# Mutating a minibinder against lipoate–protein ligase

Target, lipoate–protein ligase from *Alcaligenes*: MHAEYKVPGGKLVVIDLDVKDHMIEQARLSGDFFLEPPEALSLINQALQGLSVNSSAEEIAAHVSRALPKDIEMFGLDPQAIGVVVRRALA

Starting binder, 72 residues: SEILKKRAFKKALDLMKEVKPNYKILKIELLKPVPTKYGIAYSFIFTLSKGRRGIVYIRIHYHELFNPDYNQ

Modelled complex:
Amino acid sequence: MHAEYKVPGGKLVVIDLDVKDHMIEQARLSGDFFLEPPEALSLINQALQGLSVNSSAEEIAAHVSRALPKDIEMFGLDPQAIGVVVRRALA
Amino acid sequence: SEILKKRAFKKALDLMKEVKPNYKILKIELLKPVPTKYGIAYSFIFTLSKGRRGIVYIRIHYHELFNPDYNQ
């Protein structure tokens, strides 16, 4: 499953999902953005694993936000944008 | 291709200068590009002054060679 979202005033966010048993089995986030530290991408992809395909964009965003360390810096990307693009891929 | 890679590198430099304008770029490391059905995902690890280290992701869609407005 695949979706793209151009964040208003921001950058491109792209998601590829593998779904199994009504849950996200694997997620691959990409696009045009900056992360610090570099390991933040794997943490985001791991946070998306196991989420229900019925999760709302807001539920997905909140889950990602809670799963990430507070000292992560993101530019061109935020948990809300992740929630939007993942919900689009599941639709 | 070298054309898509050069575009990705230019975009990555521009993004890094936007995000960290007051830091010197000390090293840039290109990770293995990931081809997809729609384009190539590039990842650049930047080592910066003051002990900072981050990563920039740039996705180049194959249609960017012919339609620069594709990313709407």
């Amino acid at each position: 499953m695949h979706a793209e979202y151009k964040v208003p005033g921001g950058k491109l966010v792209v998601i590829d999902l593998d779904v199994k048993d009504h849950m996200i089995e694997q997620a691959r986030l990409s696009g045009d953005f900056f992360l610090e530290p570099p390991e933040a991408l794997s943490l985001i992809n791991q946070a998306l694993q196991g989420l229900s395909v019925n999760s709302s964009a807001e539920e997905i965003a909140a889950h990602v936000s809670r799963a990430l360390p507070k000292d992560i810096e993101m530019f061109g990307l935020d948990p809300q944008a992740i929630g939007v693009v993942v919900r689009r891929a599941l639709a | 291709s070298e054309i898509l890679k050069k575009r990705a590198f230019k975009k990555a430099l521009d993004l890094m200068k936007e995000v960290k304008p007051n830091y010197k770029i000390l090293k840039i490391e290109l990770l293995k590009p990931v081809p997809t059905k729609y384009g190539i995902a590039y990842s650049f690890i930047f080592t910066l002054s003051k002990g900072r280290r981050g990563i920039v992701y740039i996705r180049i869609h194959y249609h960017e060679l012919f339609n620069p407005d594709y990313n709407q």

The site centered on a target strand spanning S30 to E36. The binder's fourth strand paired with it through backbone hydrogen bonds to target G31, F33 and L35. The binder's first helix covered target F33, F34 and F75, and salt bridges reached target E4, K11, E36 and E73. All structures and binding changes here were computed, not measured.

## G to L at position 54

Binder G54, in the pairing strand, only grazed target F34, L35, E36 and P38. The mutation was strongly disfavored by the calculation. No reliable complex emerged, perhaps because a side chain here crowded the paired strands.

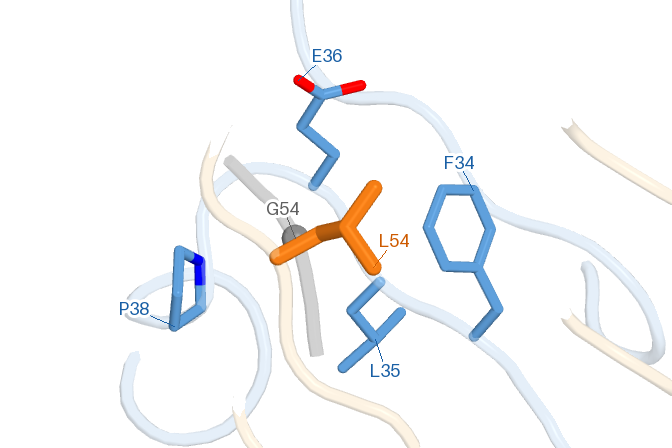
G to L at position 54, with the old residue gray, the new one orange, and target F34, L35, E36 and P38 blue. Throughout, dashed lines are the polar contacts of just the one model drawn; the text follows the consensus of the predictions, so the two can differ.

## I to Y at position 55, I to N at position 58

Binder I55 rested on target L35 and P38, and binder I58 on target D32. Predicted binding was far weaker. The binder could not be placed confidently, leaving each mutation's role unclear.

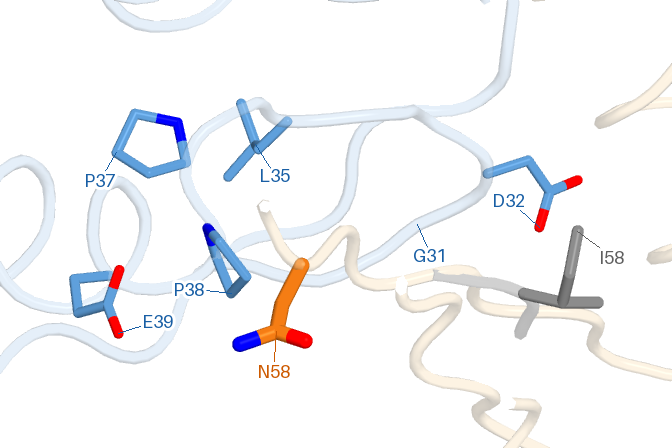
I to N at position 58, overlaid on the earlier pose, with target G31 and D32.

## I to Y at position 55

This design changed only the isoleucine lying against target L35 and P38. It was predicted to bind more weakly. Tyrosine kept the backbone hydrogen bond and the contact with target P38, but traded packing against L35 for L41. The milder penalty suggested that asparagine had contributed to the preceding loss.

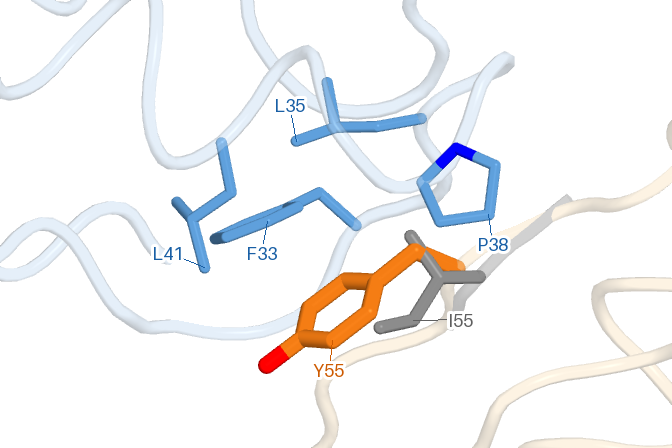
I to Y at position 55, beside target L35, P38 and L41.

## R to L at positions 52 and 53

Binder R52 formed salt bridges with target E36 and E73, while binder R53 brushed target residues E36 through E39. The pair was computed to be highly unfavorable. The binder adopted another pose, and neither leucine held a lasting contact. Removing positive charge beside an acidic patch was a likely cause.

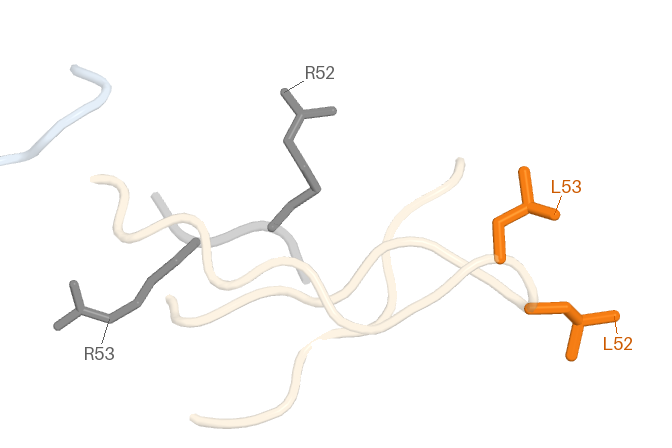
R to L at positions 52 and 53, with the earlier binder overlaid on the variant's pose.

## E to N at position 18, R to E at position 53

Binder E18 paired with target K11 and leaned on F75; binder R53 skimmed target E36 through E39. The calculation strongly disfavored this design and gave no dependable pose. Losing a salt bridge or bringing glutamate near the target's acids could each have contributed.

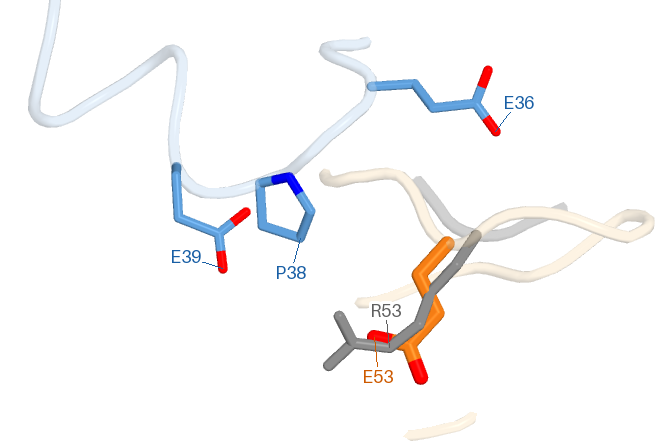
R to E at position 53, near target E36, P38 and E39.

## L to R at position 15

Binder L15, in the first helix, sat against target F33 and F75. Predicted binding was weaker. Arginine touched target F75 and K11, probably repelling the lysine, whose salt bridge to binder E18 disappeared. The binder's strand also lost some packing.

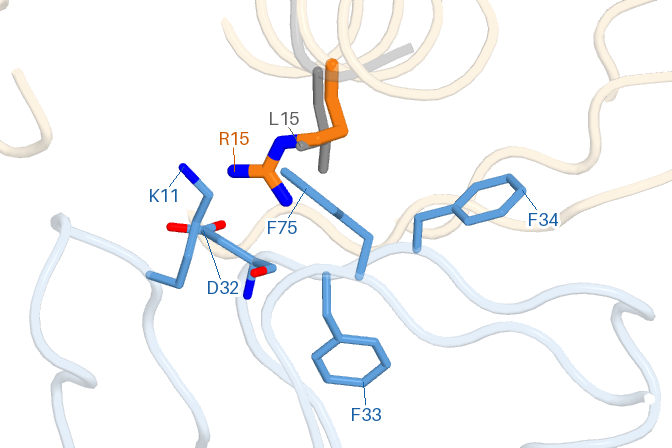
L to R at position 15, among target K11, F33 and F75.

## I to W at position 55

Tryptophan replaced the isoleucine contacting target L35 and P38. Predicted binding was essentially unchanged, and the mutation was not kept. The backbone bond and target P38 contact survived. Elsewhere, some contacts with target F34 and E36 vanished, while binder Q72 gained a hydrogen bond to target K6. Both aromatic replacements lost packing against target L35, so that loss alone could not explain tyrosine's penalty.

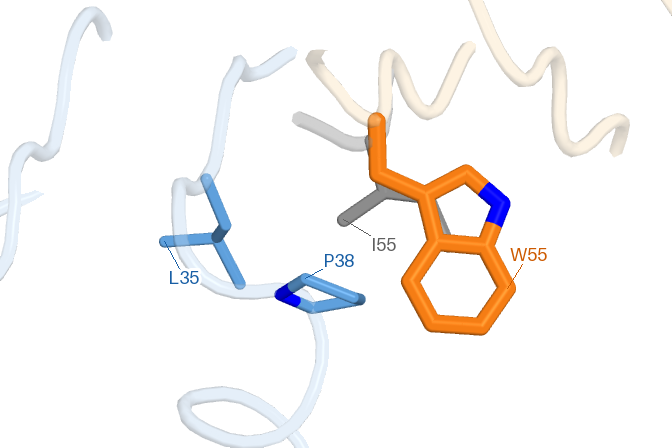
I to W at position 55, beside target L35 and P38.

## E to R at position 18, Y to R at position 57

Binder E18 contacted target K11 and F75, and binder Y57 covered target F33, L35 and L41. This design was predicted to bind far more weakly. Its placement was uncertain, but positive charge plausibly suited neither the lysine nor the hydrophobic patch.

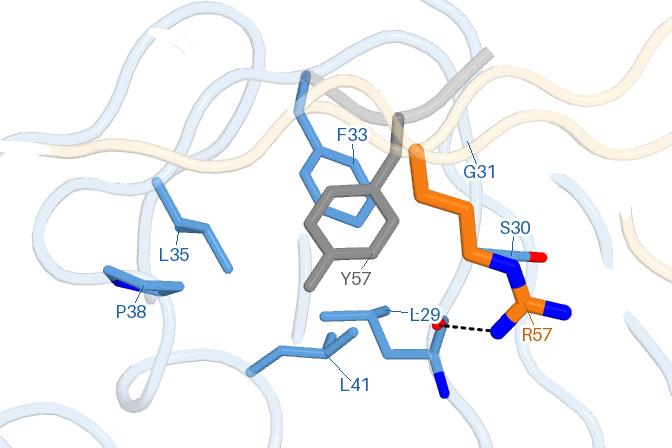
Y to R at position 57, with target F33, L35 and L41.

## I to Y at position 58

Binder I58 made a backbone hydrogen bond with target G31 and lay against D32. The mutation was computed to be very unfavorable. Tyrosine preserved both interactions, and the modest packing shifts at binder positions 52, 57 and 59 did not explain so large a penalty.

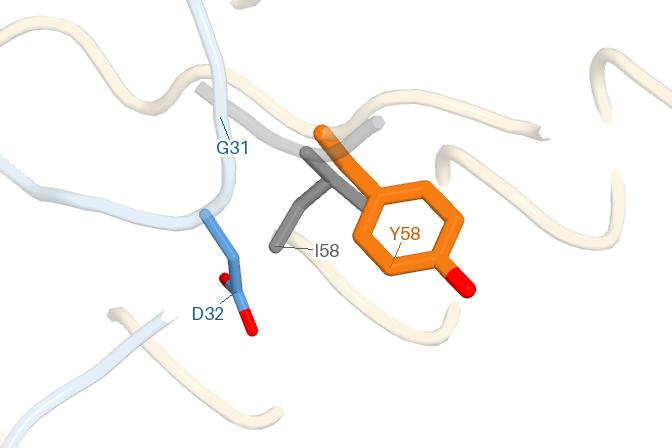
I to Y at position 58, beside target G31 and D32.

## L to N at position 15

Asparagine replaced the leucine resting on target F33 and F75. Predicted binding was much weaker. The new side chain made only glancing contact with target K11 and F34, suggesting that a small polar group could not cover the aromatic surface.

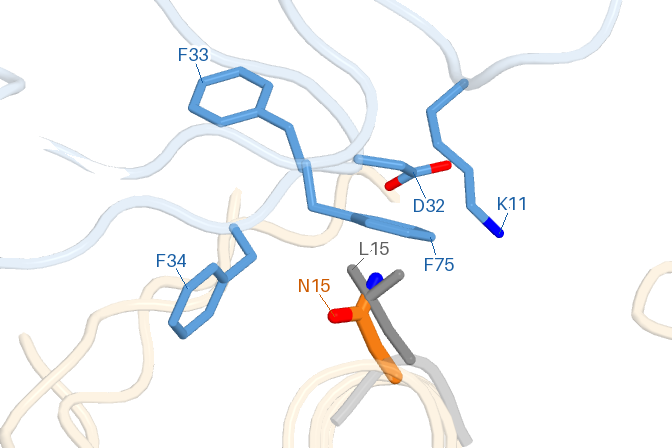
L to N at position 15, near target K11, F33, F34 and F75.

## A to S at position 41

Binder A41, in the third strand, had no persistent target contact. The mutation was favored by the calculation, and this variant replaced the start as the working design. Serine lightly touched target S30; binder R59 gained contact with target L12, and binder Y57 lost target L35. The benefit may have been indirect, since serine's own contact explained little.

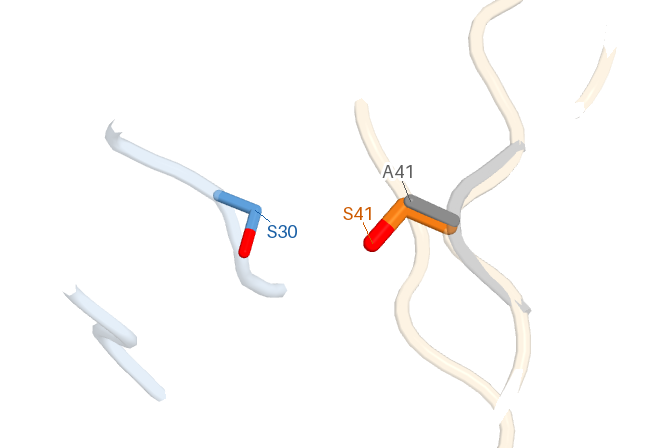
A to S at position 41, near target S30.

## K to V at position 20, G to W at position 54

Binder K20, in a loop, lay on target F34 and formed salt bridges with E36 and E73. Binder G54 grazed the target strand. Together the mutations were strongly disfavored by the calculation, with no trustworthy pose. Lost charge pairing and crowding by tryptophan were both plausible causes.

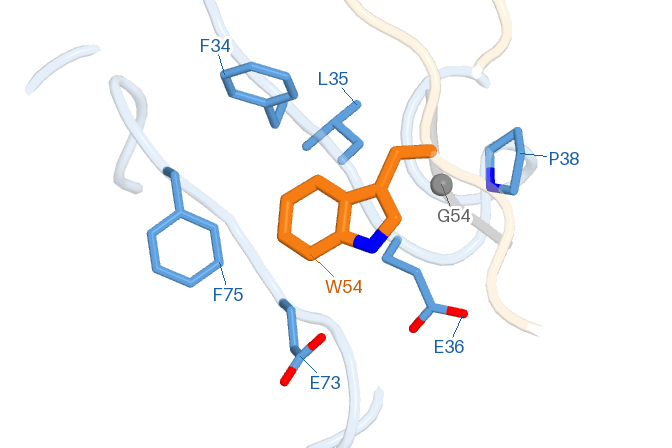
G to W at position 54, with target F34, L35, E36 and P38.

## L to F at position 15

In the working design, binder L15 now touched target F33 and F34. The phenylalanine variant was predicted to bind more weakly. Its ring kept those contacts and added target K11 and F75, but binder E18 lost its hold on F75. The larger side chain may have disturbed its neighbors' fit.

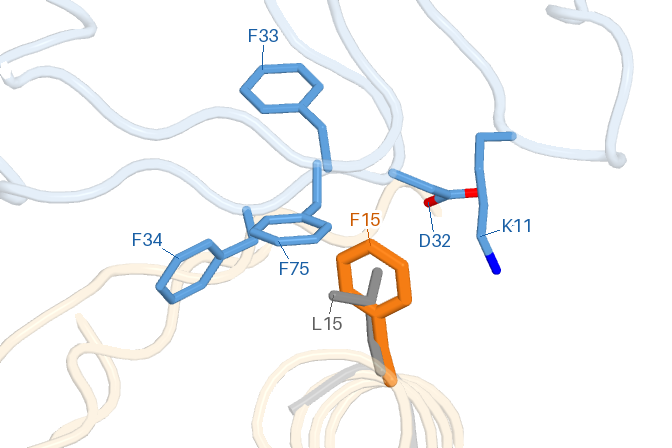
L to F at position 15, among target K11, F33, F34 and F75.

## L to E at position 15, R to W at position 52

Binder L15 covered target F33 and F34, while binder R52 paired with target E36 and E73. The combination was computed to be highly unfavorable. No convincing complex formed, possibly because one mutation put charge on a hydrophobic patch while the other removed a complementary charge.

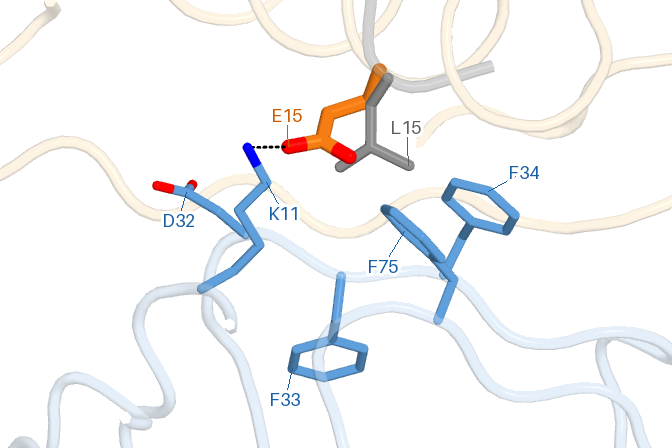
L to E at position 15, near target F33, F34 and F75.

## R to T at position 59

Binder R59 formed a salt bridge with target E4, packed against L12, V14 and G31, and made backbone hydrogen bonds to G31 and D32. Predicted binding was stronger, and T59 joined S41 in the working design. Threonine gave up target E4, L12 and V14, but kept the backbone bonds and added a side-chain hydrogen bond to the backbone of G31. Its hydroxyl and strand-friendly branched shape may have steadied the pairing.

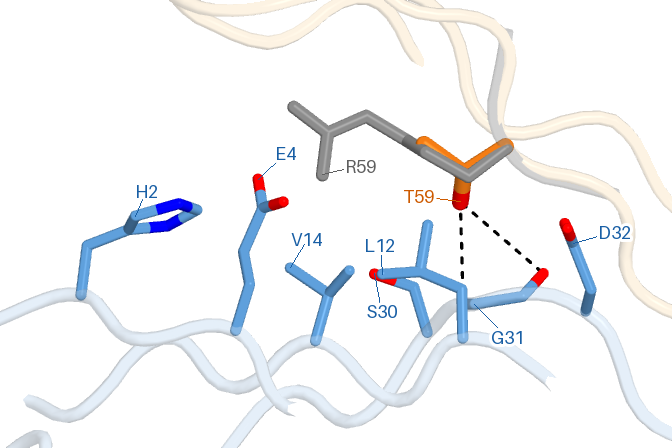
R to T at position 59, with target E4, L12, V14, G31 and D32.

## G to V at position 54

Valine replaced the glycine skimming target F34, L35, E36 and P38. The design was predicted to bind far more weakly. Valine pressed against target F34 and E36, and binder L15 reached target F75, but binder E18 lost its salt bridge to target K11. As with leucine, added bulk probably disturbed the binder's seating.

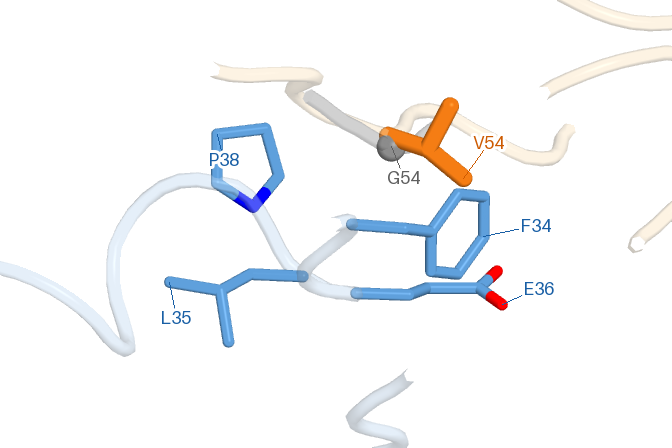
G to V at position 54, beside target F34, L35, E36 and P38.

## L to R at position 15, alongside S41 and T59

Arginine was tried again in place of binder L15, which now lay on target F33 and F34. The calculation strongly disfavored it. Arginine packed only against target F75. Despite new contacts elsewhere with target H2 and E39, the binder lost its salt bridge to K11 and packing against D32 and E4. Charge again seemed ill suited to this aromatic patch.

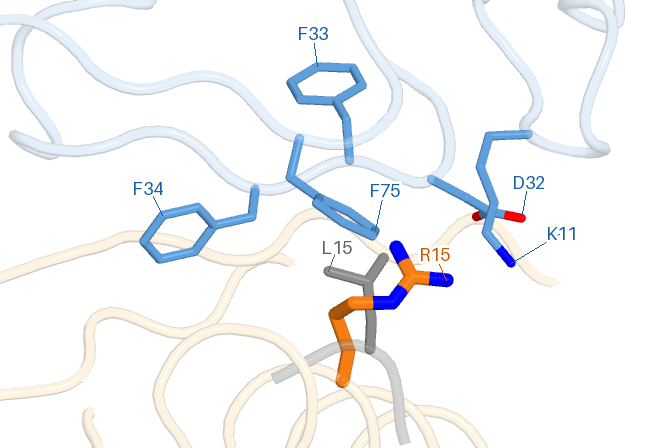
L to R at position 15, with target K11, F33, F34 and F75.

## M to I at position 16, T to H at position 59

Binder M16 touched target F34, and binder T59 hydrogen-bonded to target G31 and D32. This design was predicted to bind more tightly, and both mutations were kept. Isoleucine still met target F34. Histidine lost threonine's extra hydrogen bond but retained the backbone bonds and reached target L12 and V14, while binder K37 gained contact with target H2. Broader packing may have helped, though neither mutation was tested alone.

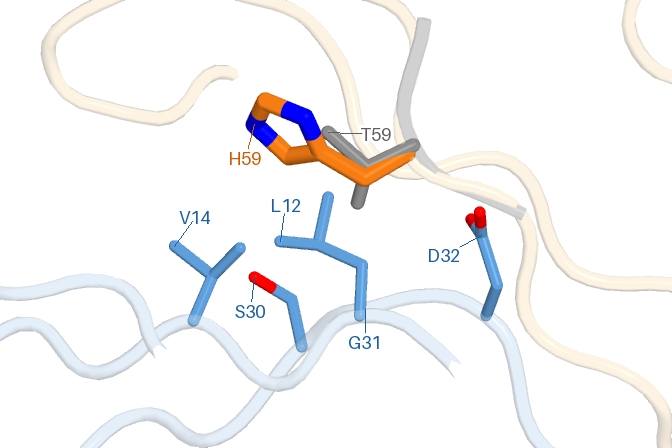
T to H at position 59, beside target L12, V14, G31 and D32.

## The resulting design

The best design carried M to I at position 16, A to S at position 41 and R to H at position 59. Its interface was modelled with confidence, and its predicted binding was far stronger than the start's.

Final sequence: SEILKKRAFKKALDLIKEVKPNYKILKIELLKPVPTKYGISYSFIFTLSKGRRGIVYIHIHYHELFNPDYNQ

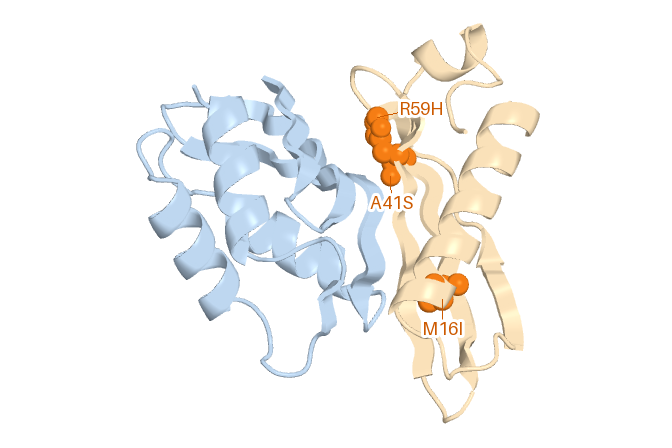
The whole final complex, with the target pale blue, the binder pale orange and the changed side chains as orange spheres.

## What this target wanted from a binder

The predictions favored a binder strand whose positions 55, 57, 58 and 59 paired with the target backbone. They preferred glycine at 54 over anything bulkier tried, and isoleucine at 58. Position 55 accepted isoleucine or tryptophan better than tyrosine, while binder Y57 covered target F33 and L41. At 59, threonine was favored over arginine, and histidine more so when combined with isoleucine at 16. Serine was preferred to alanine at 41.

On the binder's helix, hydrophobic side chains at 15, 16 and 19 covered the target's phenylalanines, with leucine at 15 favored over polar, charged or aromatic replacements. The favored designs also kept binder E18 opposite target K11, and binder K20, R52 and R53 near the acidic patch around target E36 and E73. Removing or reversing these charges looked best avoided, although they, like binder Y57, were changed only in double mutants.